The starting design was a nanobody (VHH) modelled against methylated-DNA--protein-cysteine methyltransferase, a DNA repair protein.

Target sequence: MYYAIFESPIGPILLAGDEEGLKYVNFMKGKKKIEVPDSWVENEEFFREASRQLEAYFAGELKSFDVKLAPEGTEFQKSVWNALKEIPYGETRTYGEIAKNIGNPKASRAVGLANNRNPIAIIVPCHRVIGANGKLTGYASGLDIKEFLLKLEGSC

Starting nanobody: QVQLQESGGGLVQAGGSLRLSCATSTHISDLSAVAWFRQAPGKEREFVAVLYIVTDTTDYANSVKNRFTISRDNAKNTVYLQMNSLKPEDTAVYYCAAGTGPYTAKKARGIDNWGQGTQVTVSS

Here is the predicted structure of the unmutated complex.
């Protein structure tokens, strides 16, 4: 496993992955903070393209990512995360809308749990999912980050 | 553009304390980060401390860790650097910088918004 620290305008972001693809984009904050294992090898060059795209995203210049992803999870989690990737920049969806999209319209709570377990922040846009009443709810790295990302995208 | 004004520098004996202020022309909540850098004579500007506004997190250079504390007062649009246990090697011009672009608040290259600097001199 390779890793690098991407320095963003709002703080350090851990990038981690291997030849299968990117596995983690982690804000290194709160309960979901990843402690980097000693077995992981720092390699900034491996993440040069992902870092370039993240720089452009934070600059408001990139609206769609093209990065090979390899998140680990259950088949249900992966179905949720794949549905999240289809939410366009500057748009939001409700948890219920995602549940319908994956063919399980009664699974809004389970979708919320899977959304919270997203290992690849920003690129898998879990921040674009909101409550049915339009309120910002549940974000693994904190609601201040969710609000910042939505403002950057022009959706709030 | 964000305008930055440092104050609070001066002469202090080793082991003493100073608090630097950085007044900003805009609300601190509109910034992504505010950082302090310093430059000793004949040296490049070096990172000292950063306050990331959105995440409300801080980071410090190893040389000042546990001695310096960065903080803010939103009502006064001011960021502070509390410097304790000062050493002669802390002698430098101290600059505040604001991160409004997509770039690292820890590297001087790429930062567009600097204050004029305030001199800190620590005598032995």
């Amino acid at each position: 496993m390779y890793y690098a620290i991407f320095e963003s305008p709002i703080g350090p972001i851990l990038l981690a992955g291997d030849e299968e693809g990117l596995k983690y984009v982690n804000f290194m904050k709160g309960k979901k903070k990843i402690e980097v294992p000693d077995s992981w090898v720092e390699n900034e060059e491996f993440f040069r393209e992902a870092s370039r795209q993240l720089e452009a995203y934070f600059a408001g210049e990139l609206k769609s990512f093209d990065v090979k992803l390899a998140p680990e999870g259950t088949e249900f989690q992966k179905s949720v995360w794949n549905a999240l990737k289809e939410i366009p920049y500057g748009e939001t969806r409700t948890y219920g809308e995602i549940a319908k999209n994956i063919g399980n319209p009664k699974a809004s709570r389970a979708v919320g749990l899977a959304n919270n377990r997203n290992p690849i922040a920003i690129i898998v846009p879990c921040h674009r999912v909101i409550g049915a009443n339009g309120k910002l709810t549940g974000y693994a790295s904190g609601l201040d980050i969710k609000e910042f990302l939505l403002k950057l995208e022009g959706s709030c | 553009q964000v305008q930055l004004q440092e104050s609070g520098g001066g002469l202090v004996q080793a082991g003493g304390s100073l608090r630097l202020s950085c007044a900003t022309s805009t609300h601190i909540s509109d910034l992504s980060a505010v950082a302090w850098f310093r430059q000793a004579p004949g040296k490049e500007r070096e990172f000292v401390a950063v306050l990331y506004i959105v995440t409300d997190t801080t980071d410090y250079a190893n040389s000042v860790k546990n001695r310096f504390t960065i903080s803010r007062d939103n009502a006064k649009n001011t960021v502070y650097l509390q410097m304790n246990s000062l050493k002669p090697e802390d002698t430098a011009v101290y600059y505040c910088a604001a991160g409004t672009g997509p770039y690292t608040a820890k590297k001087a290259r790429g930062i567009d918004n600097w204050g004029q600097g305030t001199q800190v001199t620590v005598s032995s």

The nanobody sat with its CDR2 against the target loop running from S8 to G11. Binder Y52 lay along target I10, G11 and P12 and hydrogen-bonded to E7, while binder V54 met a hydrophobic patch of I10, I145 and F148. Binder T55 hydrogen-bonded to the backbone of target I10, rested against I10, K29 and I145, and used its own backbone to bond to K29. Around this centre, binder S32 in CDR1 touched target P9, and in CDR3, P102 met target A59 and K106 formed a salt bridge with target E7.

All structures and binding effects described here were computed, not measured. Residues are numbered sequentially along each chain, not by an antibody scheme, and every change was made in the binder.

The first mutant, T55Y with T104Y, was a poorer predicted binder than the starting design. It had no reliable pose, so its new contacts could not be read. Binder T104 had only grazed target E7, whereas T55 had fitted closely against I10, K29 and I145. Crowding by a tyrosine at 55 seemed the likelier cause, though the two changes were not separated.

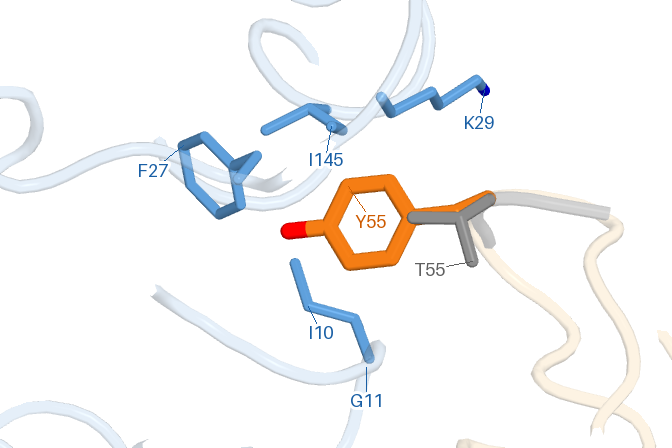
T55Y laid onto the earlier pose near target I10, K29 and I145, with the old side chain gray, the new one orange and target residues blue. These views use one predicted model apiece and draw its polar contacts as dashes; the text follows the consensus of the predictions, so the two can differ.

Pairing A33M with T104K left predicted binding about the same. The methionine, like the alanine before it, only brushed target P9. The lysine formed a salt bridge with target E55, but binder D59 now lay near the like-charged target E7. These effects may have cancelled, or an exposed salt bridge may have been worth little. The starting design remained the current lead.

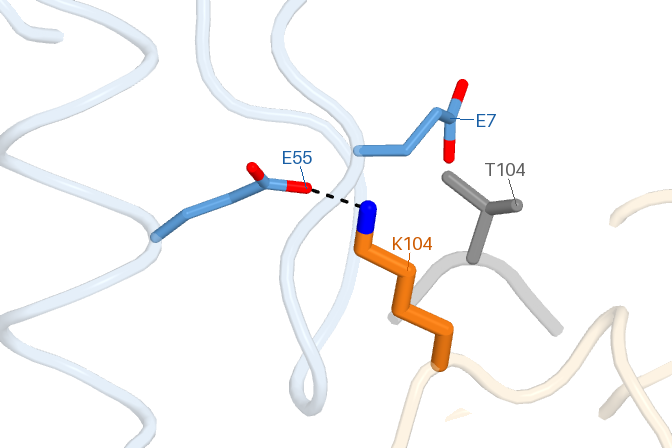
T104K with target E7 and E55.

Y52D together with P102I gave a predicted loss. The tyrosine had covered target I10, G11 and P12 and the proline had met A59, but the mutant could not be placed with confidence. Aspartate removed a broad ring and would have brought negative charge near target E7, a plausible penalty, although the isoleucine may also have contributed.

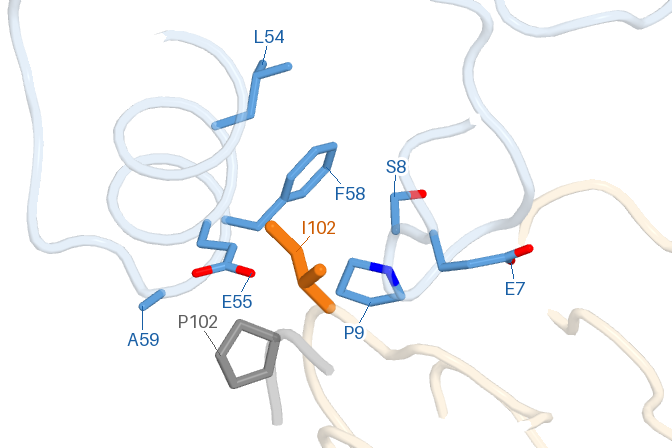
P102I laid onto the earlier pose near target P9, F58 and A59.

The mutant carrying Y52W and Y103W showed no clear change in predicted binding. W52 still covered target I10, G11 and P12 but lacked the hydrogen bond to E7, and binder T55 no longer leaned on target K29. Position 103 stayed at the fringe of target P9. This suggested that an aromatic face at 52 mattered more than the hydroxyl. Neither change was kept.

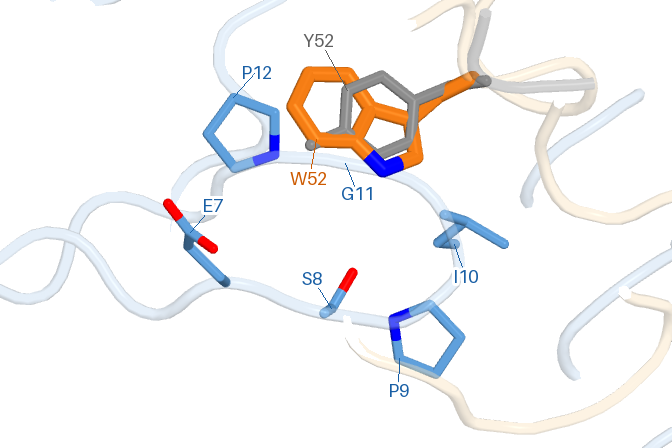
Y52W beside the target stretch from E7 to P12.

T55S on its own made a poorer predicted binder, with no dependable pose. Serine retained a hydroxyl that could in principle bond to the backbone of target I10, but it lacked threonine's methyl group. That methyl probably helped fill the space by target I10 and I145 and hold the hydroxyl in position.

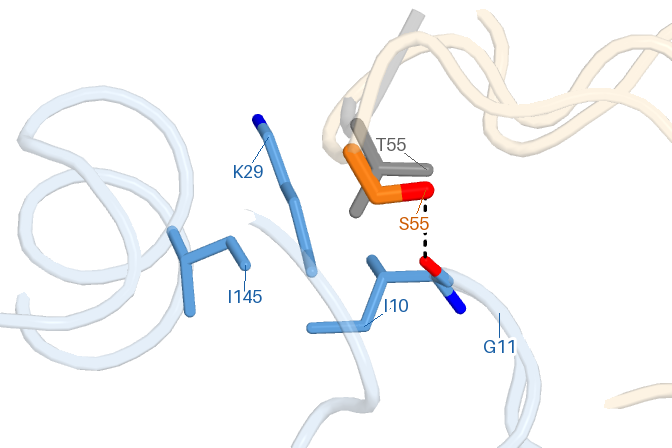
T55S with target I10, G11, K29 and I145.

T57S was about neutral for predicted binding and was not adopted. Neither side chain made steady contact with the target. Elsewhere, binder Y52 lost its hydrogen bond to target E7 and binder T55 lost its packing against I10, without evident cost.

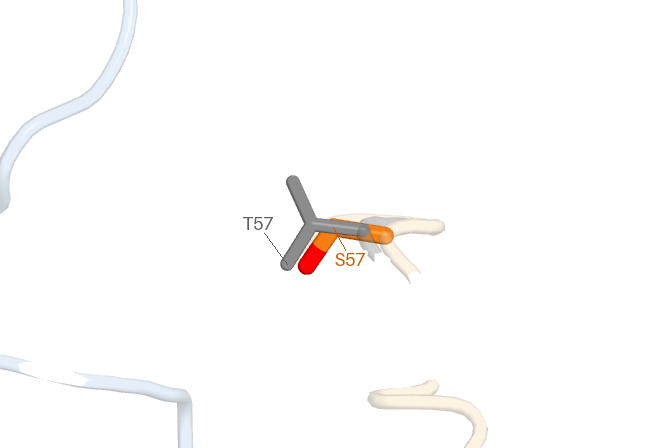
T57S, with no target residue close enough to be drawn.

Combining S32T with Y52F produced a large predicted gain. Position 32 exchanged its contact with target P9 for one with F148. Phenylalanine at 52 gave up the hydrogen bond to target E7 and added P9 to its contacts with I10, G11 and P12. Both changes made the side chains less polar, which plausibly suited this largely nonpolar surface, but neither could be credited alone. The gain came even though binder D59 drew near target E7 and binder T55 stopped resting against K29. This mutant became the current lead.

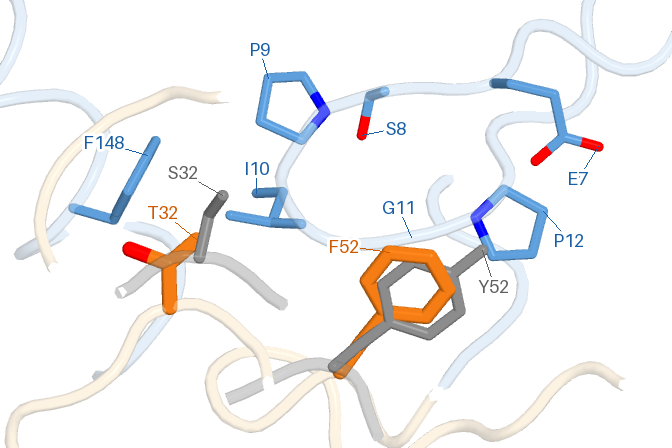
Y52F and S32T with target E7 through P12 and F148.

In this new background, F52H caused a large predicted loss. Phenylalanine had spanned target P9 to P12, whereas the histidine mutant had no well-defined pose. Histidine's smaller, more polar ring was probably a poor match for the proline and isoleucine surfaces, so aromatic character alone appeared insufficient.

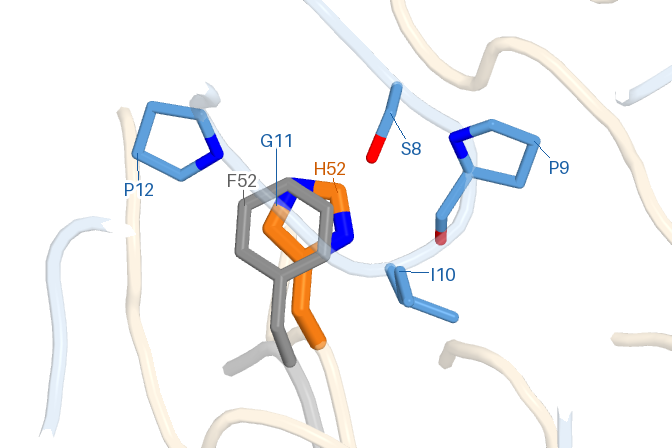
F52H beside target S8 through P12.

The V54R mutant was a much poorer predicted binder. Valine had nestled among target I10, D144, I145 and F148, and no trustworthy pose emerged with arginine. Although target D144 offered a possible charge partner, a long, charged side chain was probably hard to accommodate in this mostly hydrophobic patch.

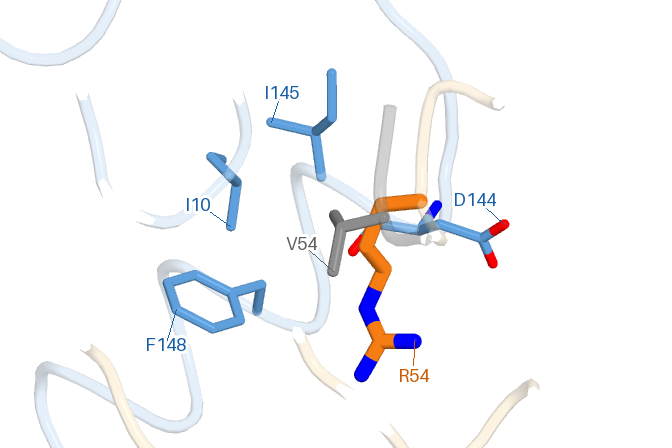
V54R laid onto the earlier pose among target I10, D144, I145 and F148.

T57I with G101A brought a large predicted loss. Isoleucine pressed against target P12 and K29, where threonine had only skimmed the surface, while A101 lost glycine's faint contact with target F148. Binder T32 slipped from target F148 back to P9, and binder P102 lost its own contact with P9. This rearrangement may have outweighed both the new packing and the separation of binder D59 from target E7. Either change could have caused it.

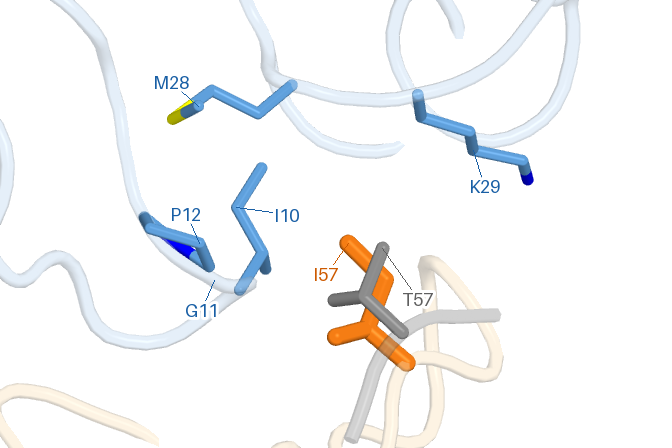
T57I with target I10, P12, M28 and K29.

With T32A and F52Y, the nanobody was a much poorer predicted binder than the current lead. Alanine only grazed target P9, I10 and F148, where threonine had sat firmly against F148. Tyrosine covered the same target residues as phenylalanine, and binder P102 picked up target A59. Weaker packing at 32 was the visible difference, but a cost from the restored hydroxyl at 52 could not be excluded.

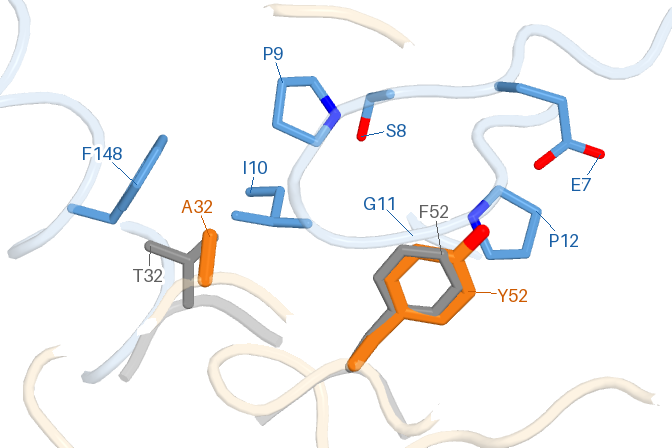
F52Y and T32A with target E7 through P12 and F148.

V54A combined with D59Y gave a large predicted loss and left the pose uncertain. Tyrosine removed the negative charge near target E7 but added bulk, while alanine took away much of the side chain that had met target I10, I145 and F148. Any electrostatic relief was apparently outweighed by an underfilled patch, the added ring, or both.

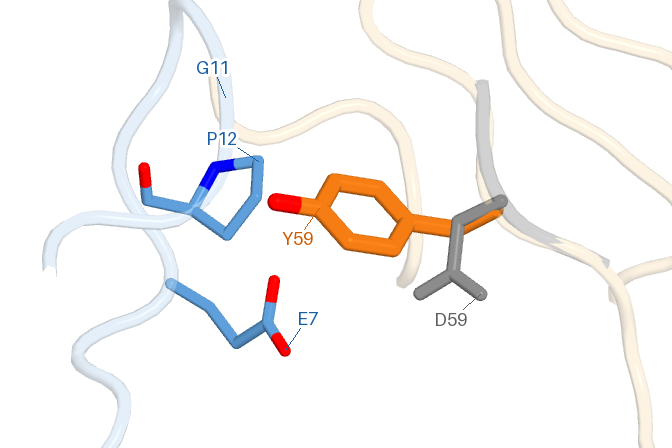
D59Y laid onto the earlier pose near target E7, G11 and P12.

The mutant with T55Q and G101A was also a much poorer predicted binder, and its contacts could not be established. Glutamine was polar but probably too long to reproduce threonine's close bond to the target I10 backbone. Alanine at 101 added a methyl near target F148 and may have restricted the shape of CDR3, so the blame could not be assigned.

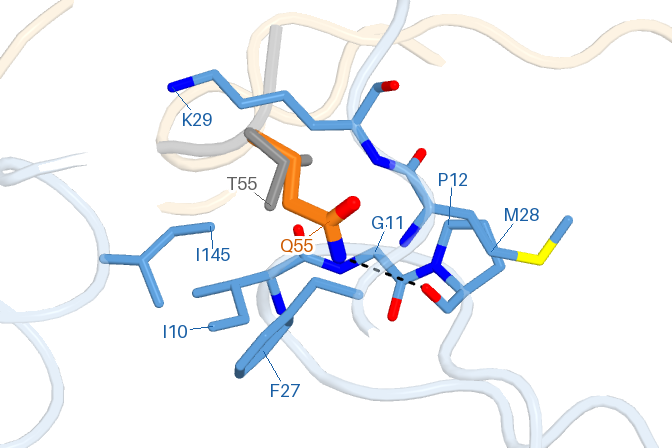
T55Q with target I10, F27, M28, K29 and I145.

V54N plus G101V led to a large predicted loss, again without a credible pose. Asparagine was close to valine in size but would have set a polar amide against target I10, I145 and F148. Valine at 101 put a branched side chain where glycine had only just reached target F148. Either could have disturbed the fit.

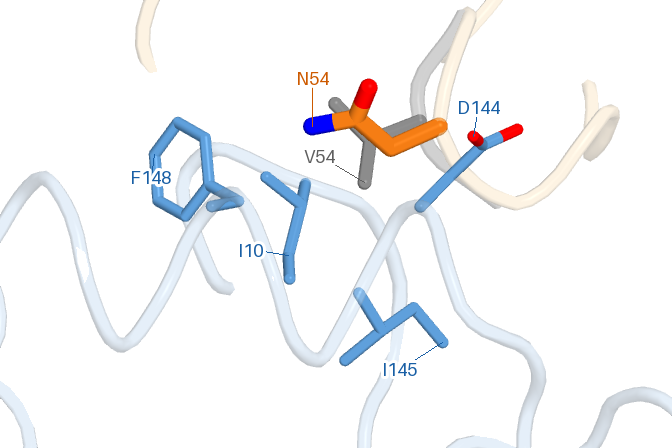
V54N laid onto the earlier pose among target I10, D144, I145 and F148.

T57S paired with G110D yielded a predicted gain. S57 kept threonine's light contacts with target I10, G11 and P12 and also brushed M28 and G30, while position 110 had no steady contact before or after. The larger differences lay in neighbouring binder residues: T55 made a backbone-to-backbone hydrogen bond with target G30, D56 formed a salt bridge with target K31, and T58 settled against that same lysine. The smaller serine may have let CDR2 approach this second target loop. However, T57S alone had been neutral in the starting design, so G110D or the changes at 32 and 52 may have mattered too. Both new changes joined the current lead.

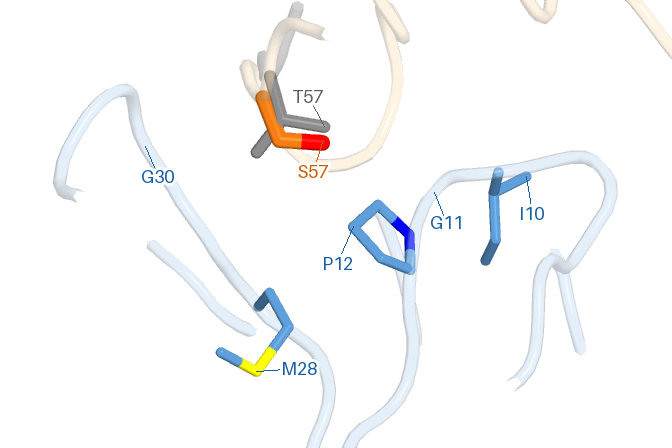
T57S with target I10, G11, P12, M28 and G30.

Introducing T55R resulted in a large predicted loss. Threonine had linked the two target loops through hydrogen bonds to I10 and G30 while touching I145, and the arginine mutant could not be positioned reliably. Since the smaller serine had also given a predicted loss, this site seemed to need threonine's particular shape.

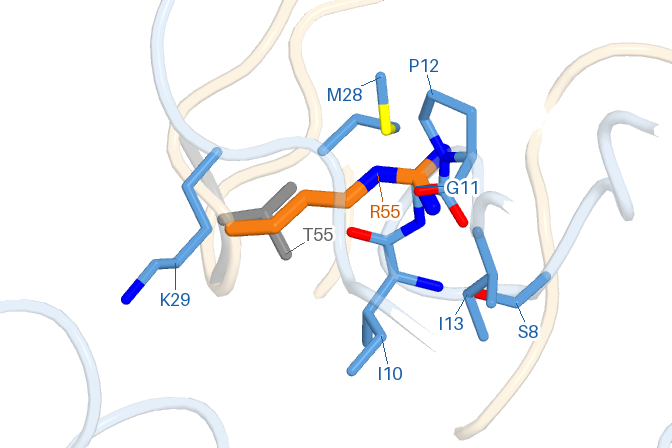
T55R laid onto the earlier pose near target I10, P12, M28 and K29.

P102A made a better predicted binder and was carried into the current lead. Proline had contacted target P9, F148 and L152, whereas alanine kept only P9, so the contacts did not explain the gain. Releasing proline's backbone constraint may have let CDR3 sit more comfortably.

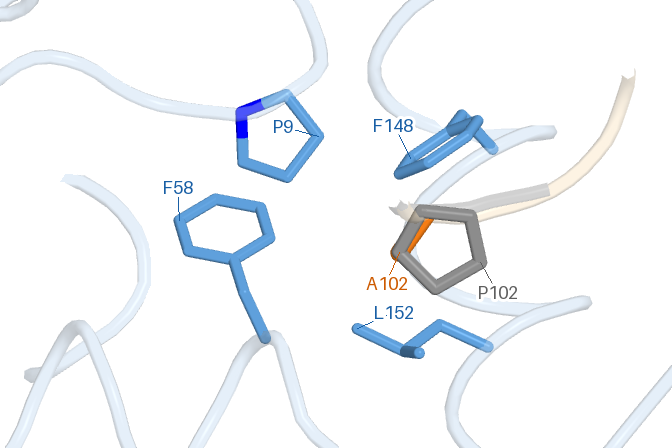
P102A with target P9, F58, F148 and L152.

T58V left predicted binding essentially unchanged and was not kept. Valine rested against target K31 as the similarly shaped threonine had, suggesting that this contact did not need the hydroxyl.

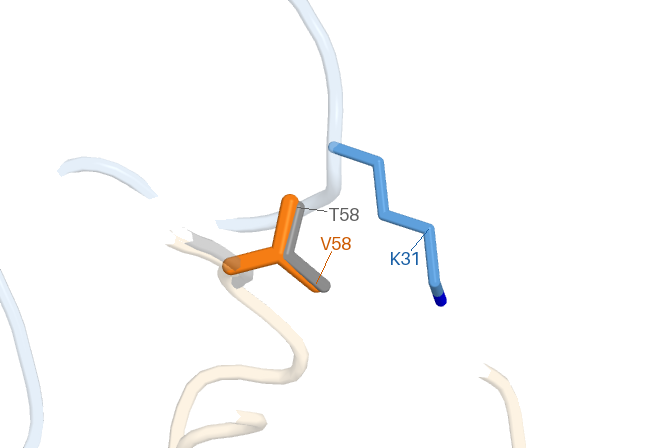
T58V beside target K31.

The best design overall therefore carried S32T, Y52F, T57S, P102A and G110D. It was a much better predicted binder than the starting nanobody, and its interface was modelled with confidence.

Final sequence: QVQLQESGGGLVQAGGSLRLSCATSTHISDLTAVAWFRQAPGKEREFVAVLFIVTDSTDYANSVKNRFTISRDNAKNTVYLQMNSLKPEDTAVYYCAAGTGAYTAKKARDIDNWGQGTQVTVSS

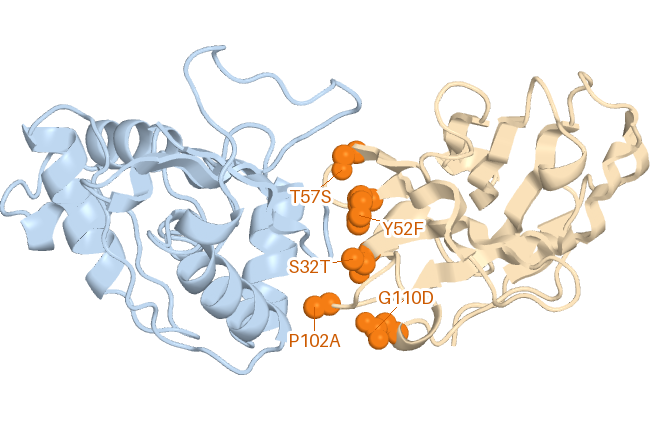
The whole final complex, with the target pale blue, the binder pale orange and side chains that differ from the start as orange spheres.

Taken together, the predictions favored a binder whose CDR2 fitted closely over target P9 to P12 and the adjoining I145 and F148. Three binder positions formed the core: a nonpolar aromatic ring at 52, a compact hydrophobic valine at 54, and threonine at 55, which combined packing with a hydrogen bond to the target backbone. Beside them, binder T32 against target F148 was favored in company with F52. At the rim, the preferred design had a small serine at 57, an aspartate at 56 paired with target K31, and threonine at 58 against that lysine, where valine served about equally well. In CDR3, alanine was favored over proline at 102.

The predictions argued against charged or small polar side chains at binder position 52, against charge at 54 and probably polar or smaller residues there, and against either shrinking or enlarging T55. Keeping binder G101 and avoiding bulk at 57 also looked prudent, although that evidence came only from paired changes. Extra contacts at the edge did not reliably bring a predicted gain, and the like charges of binder D59 and target E7 were tolerated as long as the core kept its close, mostly hydrophobic fit.